Designing a Minibinder for a Lactococcin 972 Family Bacteriocin

The target was a Lactobacillus bacteriocin of the lactococcin 972 family, or possibly one domain of it. Its binding site lay along an exposed β-strand and the neighboring strands and loops. All structures and binding outcomes described here were predicted from models of the complex, not measured.

Target sequence: MAATVYAQGGTWDYGVGNTYVWSYYSHNGRTHSASVKGNYSTSSGWTRPGVTARDSATKAWMGNQSSYNVK

Starting binder sequence: HHQGGSSKVTVTIDQVGDTITITIILEDDDDNDFQMVMTMPLGDDPEALMKMADEAVEALANAGKRARRKFKREFKRAARRFKRKMKRAAKKKK

The two are predicted to dock like this:
């Protein structure tokens, strides 16, 4: 499952493949981050406007999560 | 006017193929905006959906008590709508 959408003024590319869960988010005007939970939780950290925040983890068998924050 | 500081929580539960997708949107005028998508396999177990709600509450640990309480309310509404939609689909099949 994979999707790319406009969200909160930015572009969000997220999904779950055969091996990874991922979250990529970019915003040209606001500080932002991308996070996932698969076998473990991780985050890109806060990312400056104009730079894509990218995050991924090995996927869990169920209950994978992809998210972004914009501040 | 003083519209800052309000929180809006939207929960949508939908089926895409053999996957149930749960979308959570948290919007706050004074704080960050947040969106999360959770996925689980399609099944007939209503407890599986409630298990996802518990995991979502943990993911919202940094949100305030008001936002988490509103999430629980909105999740219940979304789950009821989703279950009703599934029952209507089953009736049309006989």
């Amino acid at each position: 499952m994979a999707a790319t959408v406009y969200a909160q003024g930015g572009t969000w590319d997220y999904g779950v493949g055969n091996t990874y869960v991922w979250s990529y988010y970019s915003h040209n005007g606001r500080t932002h981050s991308a996070s996932v939970k698969g076998n473990y939780s991780t985050s890109s950290g806060w990312t400056r406007p104009g730079v894509t925040a990218r995050d991924s983890a090995t996927k869990a068998w169920m209950g994978n999560q992809s998210s972004y924050n914009v501040k | 006017h003083h519209q800052g500081g309000s929180s809006k929580v939207t929960v949508t539960i939908d089926q895409v193929g053999d996957t149930i997708t749960i979308t959570i949107i948290l919007e706050d005028d004074d704080d960050n905006d947040f969106q999360m998508v959770m996925t689980m396999p399609l099944g007939d177990d209503p407890e599986a959906l409630m298990k996802m709600a518990d995991e979502a509450v943990e993911a919202l640990a940094n949100a305030g008590k008001r936002a988490r309480r509103k999430f629980k309310r909105e999740f219940k509404r979304a789950a009821r709508r989703f279950k009703r939609k599934m029952k209507r689909a089953a009736k049309k099949k006989k």

The third strand of the 94-residue binder paired with target residues G63 to V70 through backbone hydrogen bonds from D33, Q35, V37 and T39. Each design was made from, and compared with, the parent sequence, meaning the best binder found up to that point.

The first design combined E27T, F34Q and Q35M. Binder E27 had hydrogen-bonded to target Q8, F34 had rested against target S67 and N69, and Q35 had contacted target W12 and hydrogen-bonded to target Y68. Predicted binding was greatly reduced. No reliable bound arrangement emerged, so the loss could not be traced to one replacement.

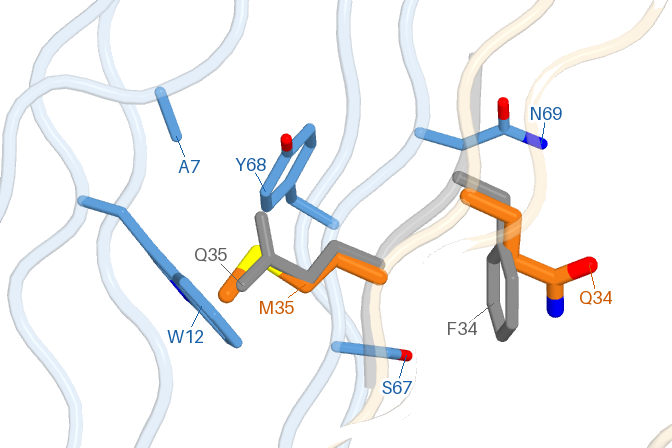
Binder replacements Q35M and F34Q near target W12, S67, Y68 and N69, with old side chains in gray, new ones in orange and target residues in blue. Each close-up shows one of several predicted models, with close polar atoms joined by dashes; the text counts only contacts that most of the models share.

The next design carried I25T, M36F and R66K. Of the original residues, only M36 had steadily touched the target, at Q65 and S67. Predicted affinity decreased sharply. F36 touched only target S67. A rigid ring may have fitted poorly here, or the polar threonine may have unsettled the binder's second strand.

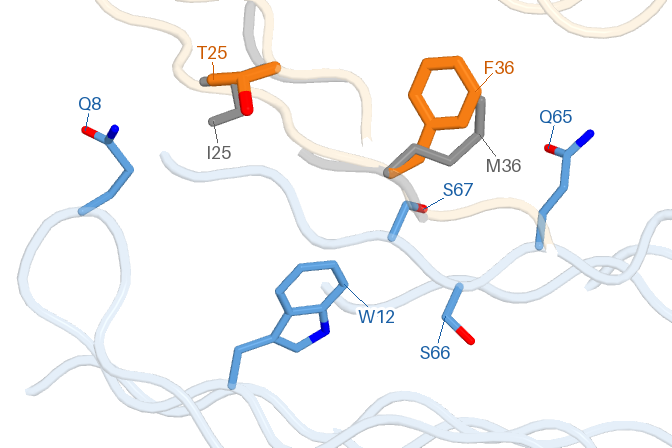
Binder M36F and I25T with target Q8, W12, Q65, S66 and S67.

E27K, N32V and T39N altered the binder's partner for target Q8, a loop residue grazing target V70 and K71, and a strand residue paired with target G63 and N64. The modelled interaction became much weaker. K27 lost the hydrogen bond and V32 made only glancing contact. N39 kept the backbone pairing, although asparagine generally suits a strand less well than threonine.

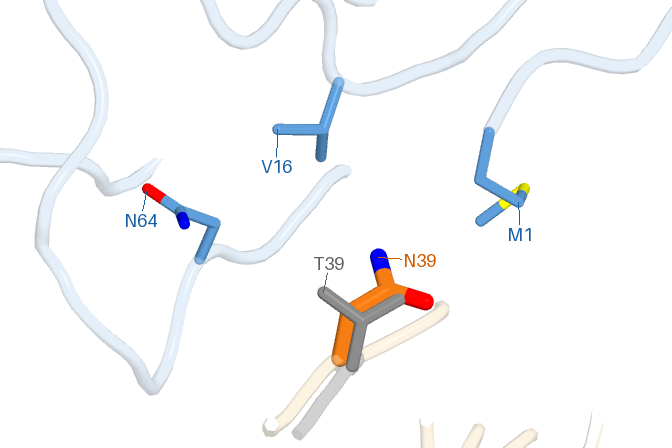
Binder T39N with target M1, V16 and N64.

M38N alone shortened a third-strand side chain that had lain against target Q65. It was computed to be unfavorable. N38 still touched Q65 and added a hydrogen bond to it, which suggested that an exposed polar bond was a poor exchange for methionine's longer, nonpolar surface.

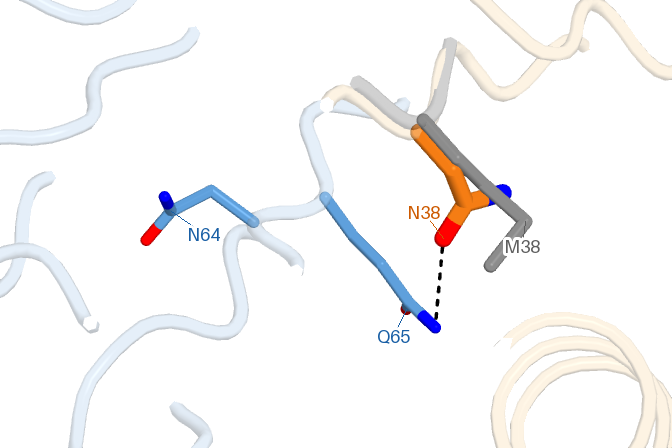
Binder M38N with target N64 and Q65.

I22L changed a second-strand residue with no steady target contact. Predicted affinity increased, and the design became the parent sequence. L22 also stayed clear of the target, while binder N32 settled against target V70 and binder M52 left target G63. The benefit was presumably indirect, perhaps through packing within the binder.

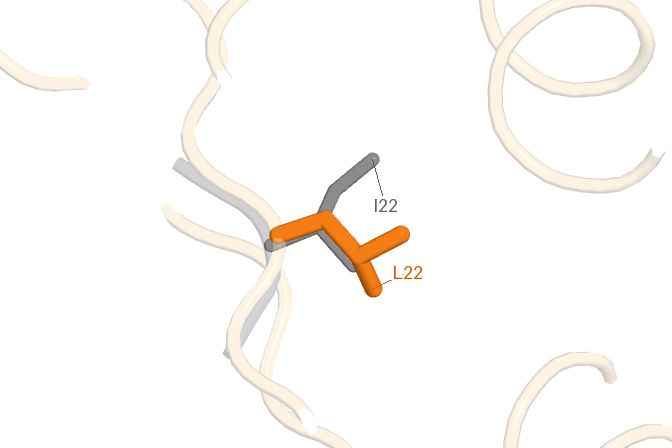
Binder I22L, with no target residue close enough to show.

T21L, F34T and M38Q came next. Binder T21 had made no steady contact, F34 had touched target S67 and N69, and M38 now lay against target G63 and Q65. Predicted binding was reduced. L21 reached target M1, T34 hydrogen-bonded to the backbone of target Y68, and Q38 bonded to Q65 but left G63. As with M38N, new polar bonds apparently did not repay the loss of nonpolar surface.

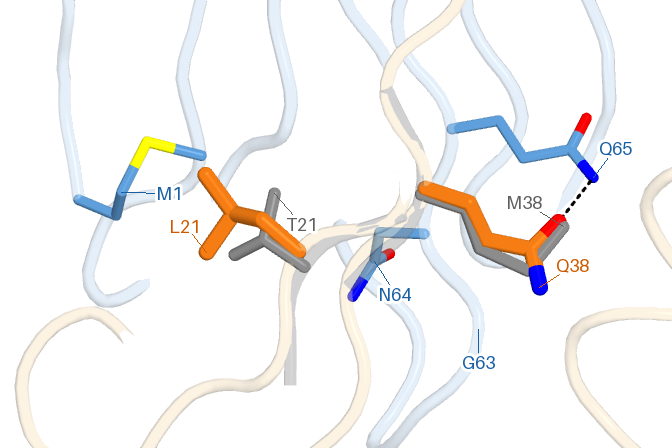
Binder M38Q and T21L with target M1, G63, N64 and Q65.

A89L enlarged a second-helix residue that did not touch the target. Predicted binding was unchanged, and the parent was kept. The leucine likewise remained outside the interface.

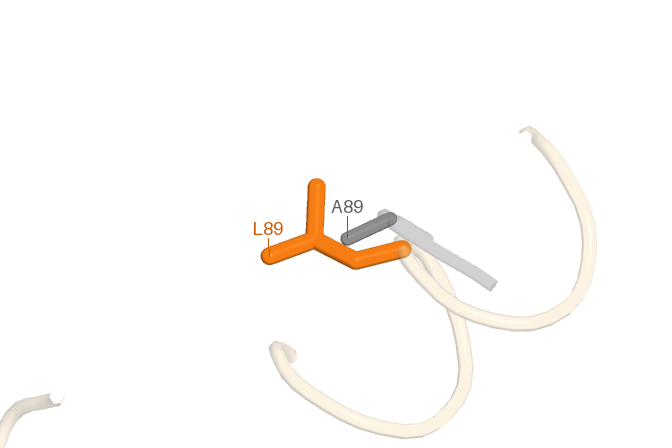
Binder A89L, with no target residue within range.

Another design joined D33L, M38F and E55Q. Binder D33 had touched target Q8, formed a salt bridge with target R30 and paired with target V70. M38 had covered target G63 and Q65, and E55 had formed a salt bridge with target K37. The combination was computed to be strongly unfavorable. Both salt bridges disappeared, as did the backbone bond to V70 and the bond from binder E27 to Q8, while F38 touched only Q65. The end of the paired strand may have loosened.

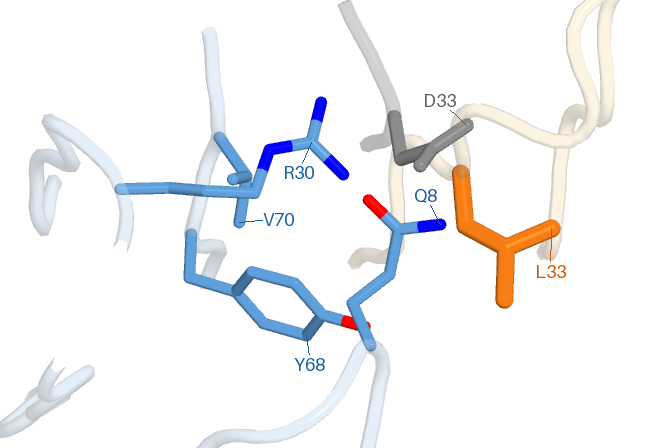
Binder D33L with target Q8, R30, Y68 and V70.

M36L replaced the binder methionine lying across target Q65 and S67. Predicted affinity stayed about the same, and the replacement was not adopted. Like phenylalanine, leucine touched only S67, so losing Q65 was unlikely by itself to explain the earlier M36F design.

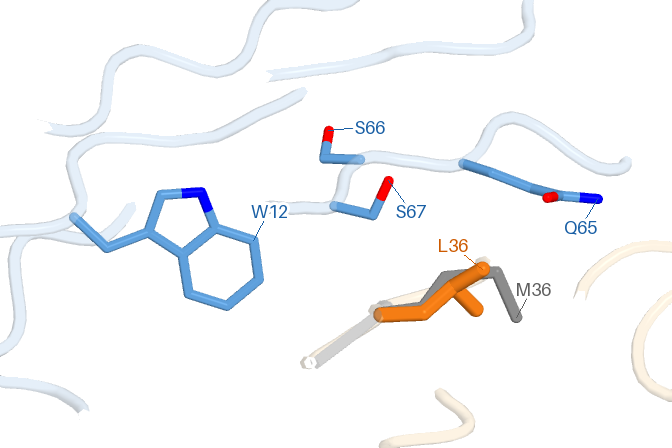
Binder M36L with target W12, Q65, S66 and S67.

N32L, F34L and M38Y were then combined. Binder N32 had contacted target V70 and K71, F34 target S67 and N69, and M38 target G63 and Q65. The modelled interaction weakened greatly. Neither leucine held a steady contact, and binder D33 lost its backbone bond to V70. Y38 hydrogen-bonded to Q65, but the strand again appeared to fray at its other end.

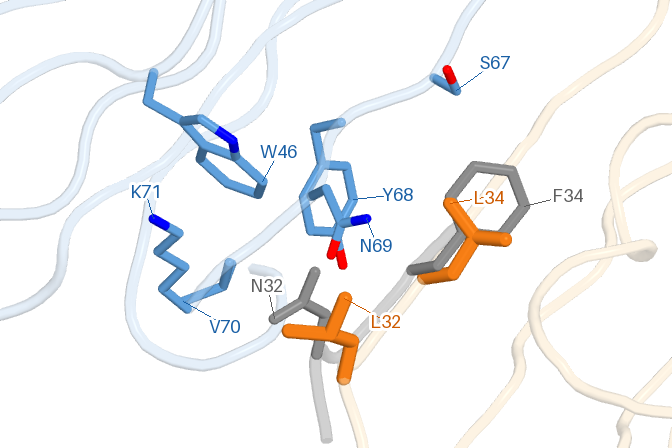
Binder N32L and F34L with target W46, S67, N69, V70 and K71.

F34L was also tested with Q35H and V57M. Binder F34 had rested on target S67 and N69 and Q35 on target W12 and Y68, while V57 had no steady contact. Predicted affinity decreased steeply. H35 preserved the glutamine's contacts and M57 made none, but L34 only skimmed the target, and the binder's links to target Q8 and R30 were lost. Leucine may have been too small to replace the flat ring.

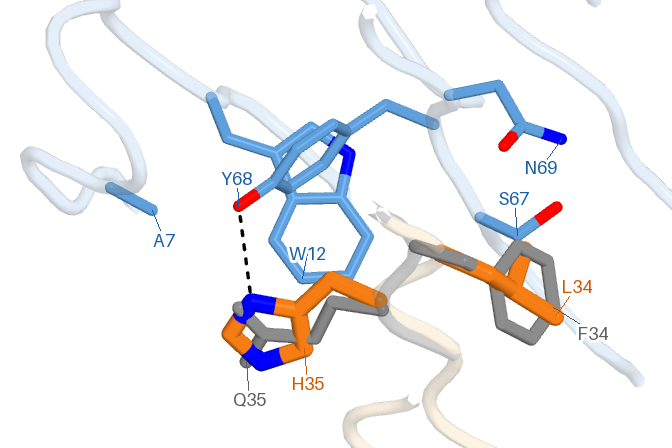
Binder Q35H and F34L with target W12, S67, Y68 and N69.

M50Q made a first-helix position polar, where methionine had no steady target contact. The change was computed to be neutral and was not retained. Glutamine did not engage the target either.

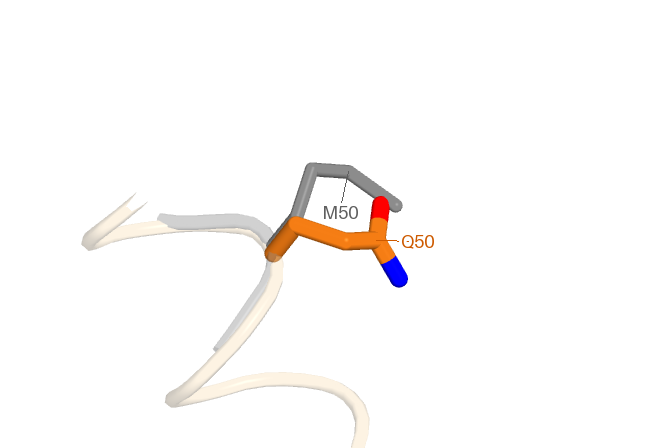
Binder M50Q, with no target residue nearby.

Q35H was next combined with G43V, in a loop, and A48I, in the first helix. Only Q35 had steadily contacted the target, at W12 and Y68. Predicted binding was improved, and all three replacements entered the parent sequence. H35 kept the hydrogen bonds to Y68, V43 made no contact, and I48 brushed target M62. Histidine's polar ring plausibly suited its aromatic neighbors, but the contacts did not explain the gain or single out its source.

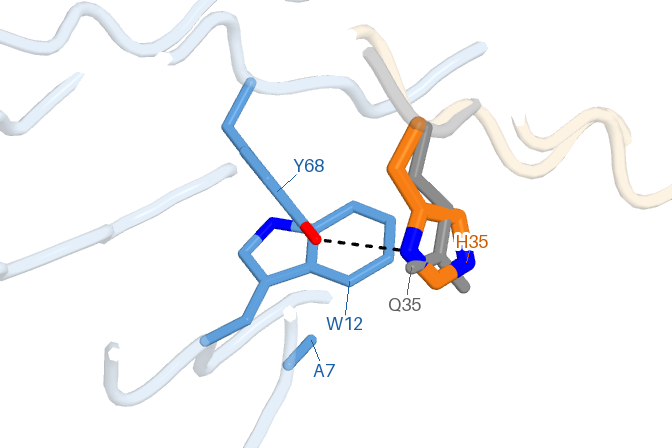
Binder Q35H with target A7, W12 and Y68.

S7V, T19D and A63K altered the binder's first strand, its second strand and a loop, all at sites without steady target contact. The modelled interaction became stronger, and this design became the parent. Binder K63 hydrogen-bonded to target N69, and the backbone of F34 replaced E27 as the hydrogen-bond partner of target Q8. Lysine's reach may have helped, although V7 and D19 could have contributed without touching the target.

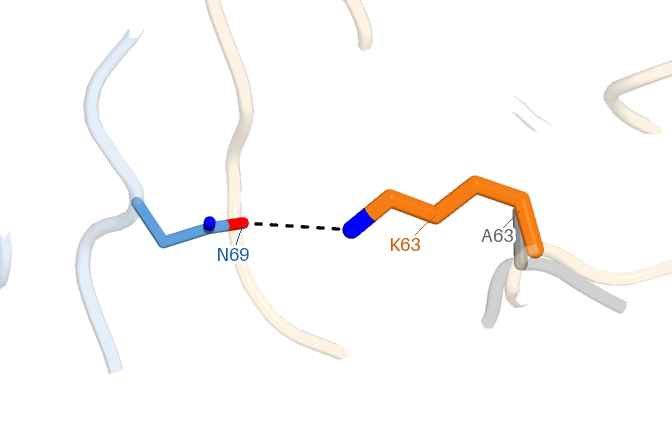
Binder A63K with target N69.

K51A shortened a first-helix side chain that had grazed target M62. Predicted affinity was essentially unchanged, so the parent stood. Alanine made no steady contact, suggesting that the lysine's had mattered little.

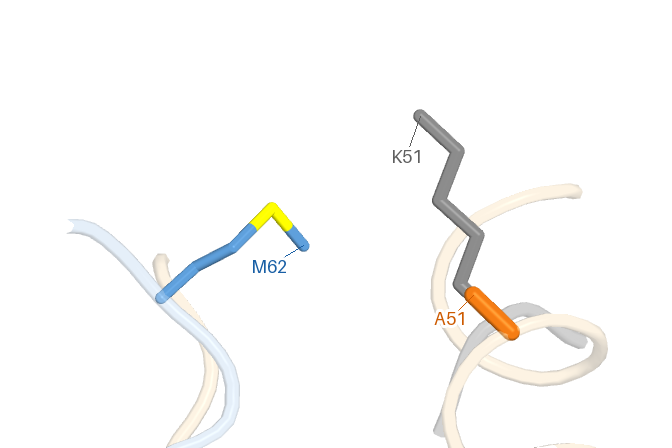
Binder K51A with target M62.

D33Y replaced the binder aspartate that engaged target Q8, R30 and V70. Predicted binding was about the same, and D33 was retained. Tyrosine gave up the salt bridge but lay against Q8 and V70, and the backbone of binder D31 bonded to R30. Unlike L33, Y33 kept the backbone bond to V70, which may have mattered more than the charge.

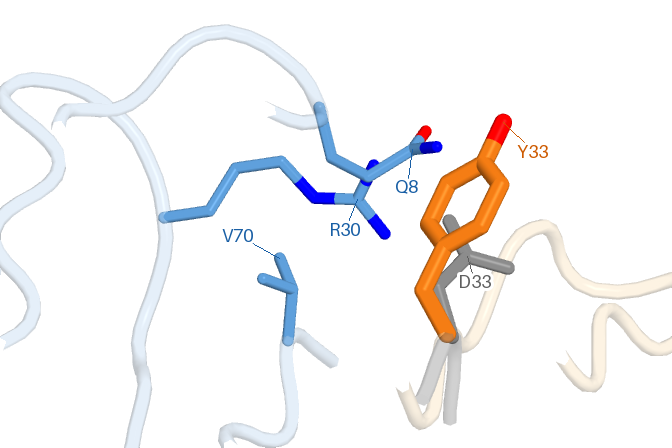
Binder D33Y with target Q8, R30 and V70.

F34W, M36Q and E55W were introduced together. Binder F34 had engaged target Q8 and S67, M36 had touched target Q65 and S67, and E55 had paired with target K37. The set was computed to be unfavorable. W34 touched S67 and target N69, Q36 hydrogen-bonded to Q65, and W55 reached target M62 and G63. These gains apparently did not offset the loss of the K37 salt bridge and of the bond from binder K63 to N69.

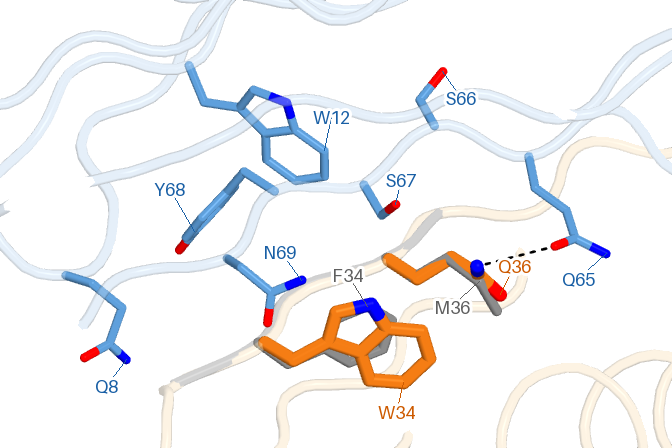
Binder M36Q and F34W with target Q8, Q65, S67 and N69.

The best design carried I22L, Q35H, G43V, A48I, S7V, T19D and A63K. Its predicted binding was greatly improved over the start, and its interface was modelled with confidence.

Final binder sequence: HHQGGSVKVTVTIDQVGDDITLTIILEDDDDNDFHMVMTMPLVDDPEILMKMADEAVEALANKGKRARRKFKREFKRAARRFKRKMKRAAKKKK

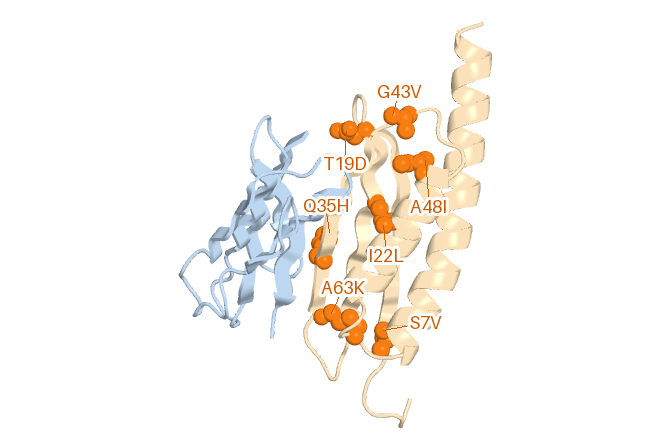
The final complex, with the target in pale blue, the binder in pale orange and side chains that differ from the start as orange spheres.

Overall, the predictions favored a binder strand paired with target G63 to V70 through positions 33, 35, 37 and 39. Along it, they favored aspartate or tyrosine at 33, phenylalanine at 34, histidine or glutamine at 35 against target W12 and Y68, methionine or leucine at 36, and methionine at 38. Binder V37, against target W12 and Y14, and M40 and P41, against target M62, supplied nonpolar contacts but were never varied. Around the strand, the best model placed binder N32 against target W46, V70 and K71, E55 opposite target K37, and K63 within reach of target N69.

The predictions disfavored designs that loosened the pairing at target V70 or traded nonpolar side chains for extra hydrogen bonds to target Q65. Every design that replaced F34 or M38 had lower predicted affinity, although only M38N showed this in isolation.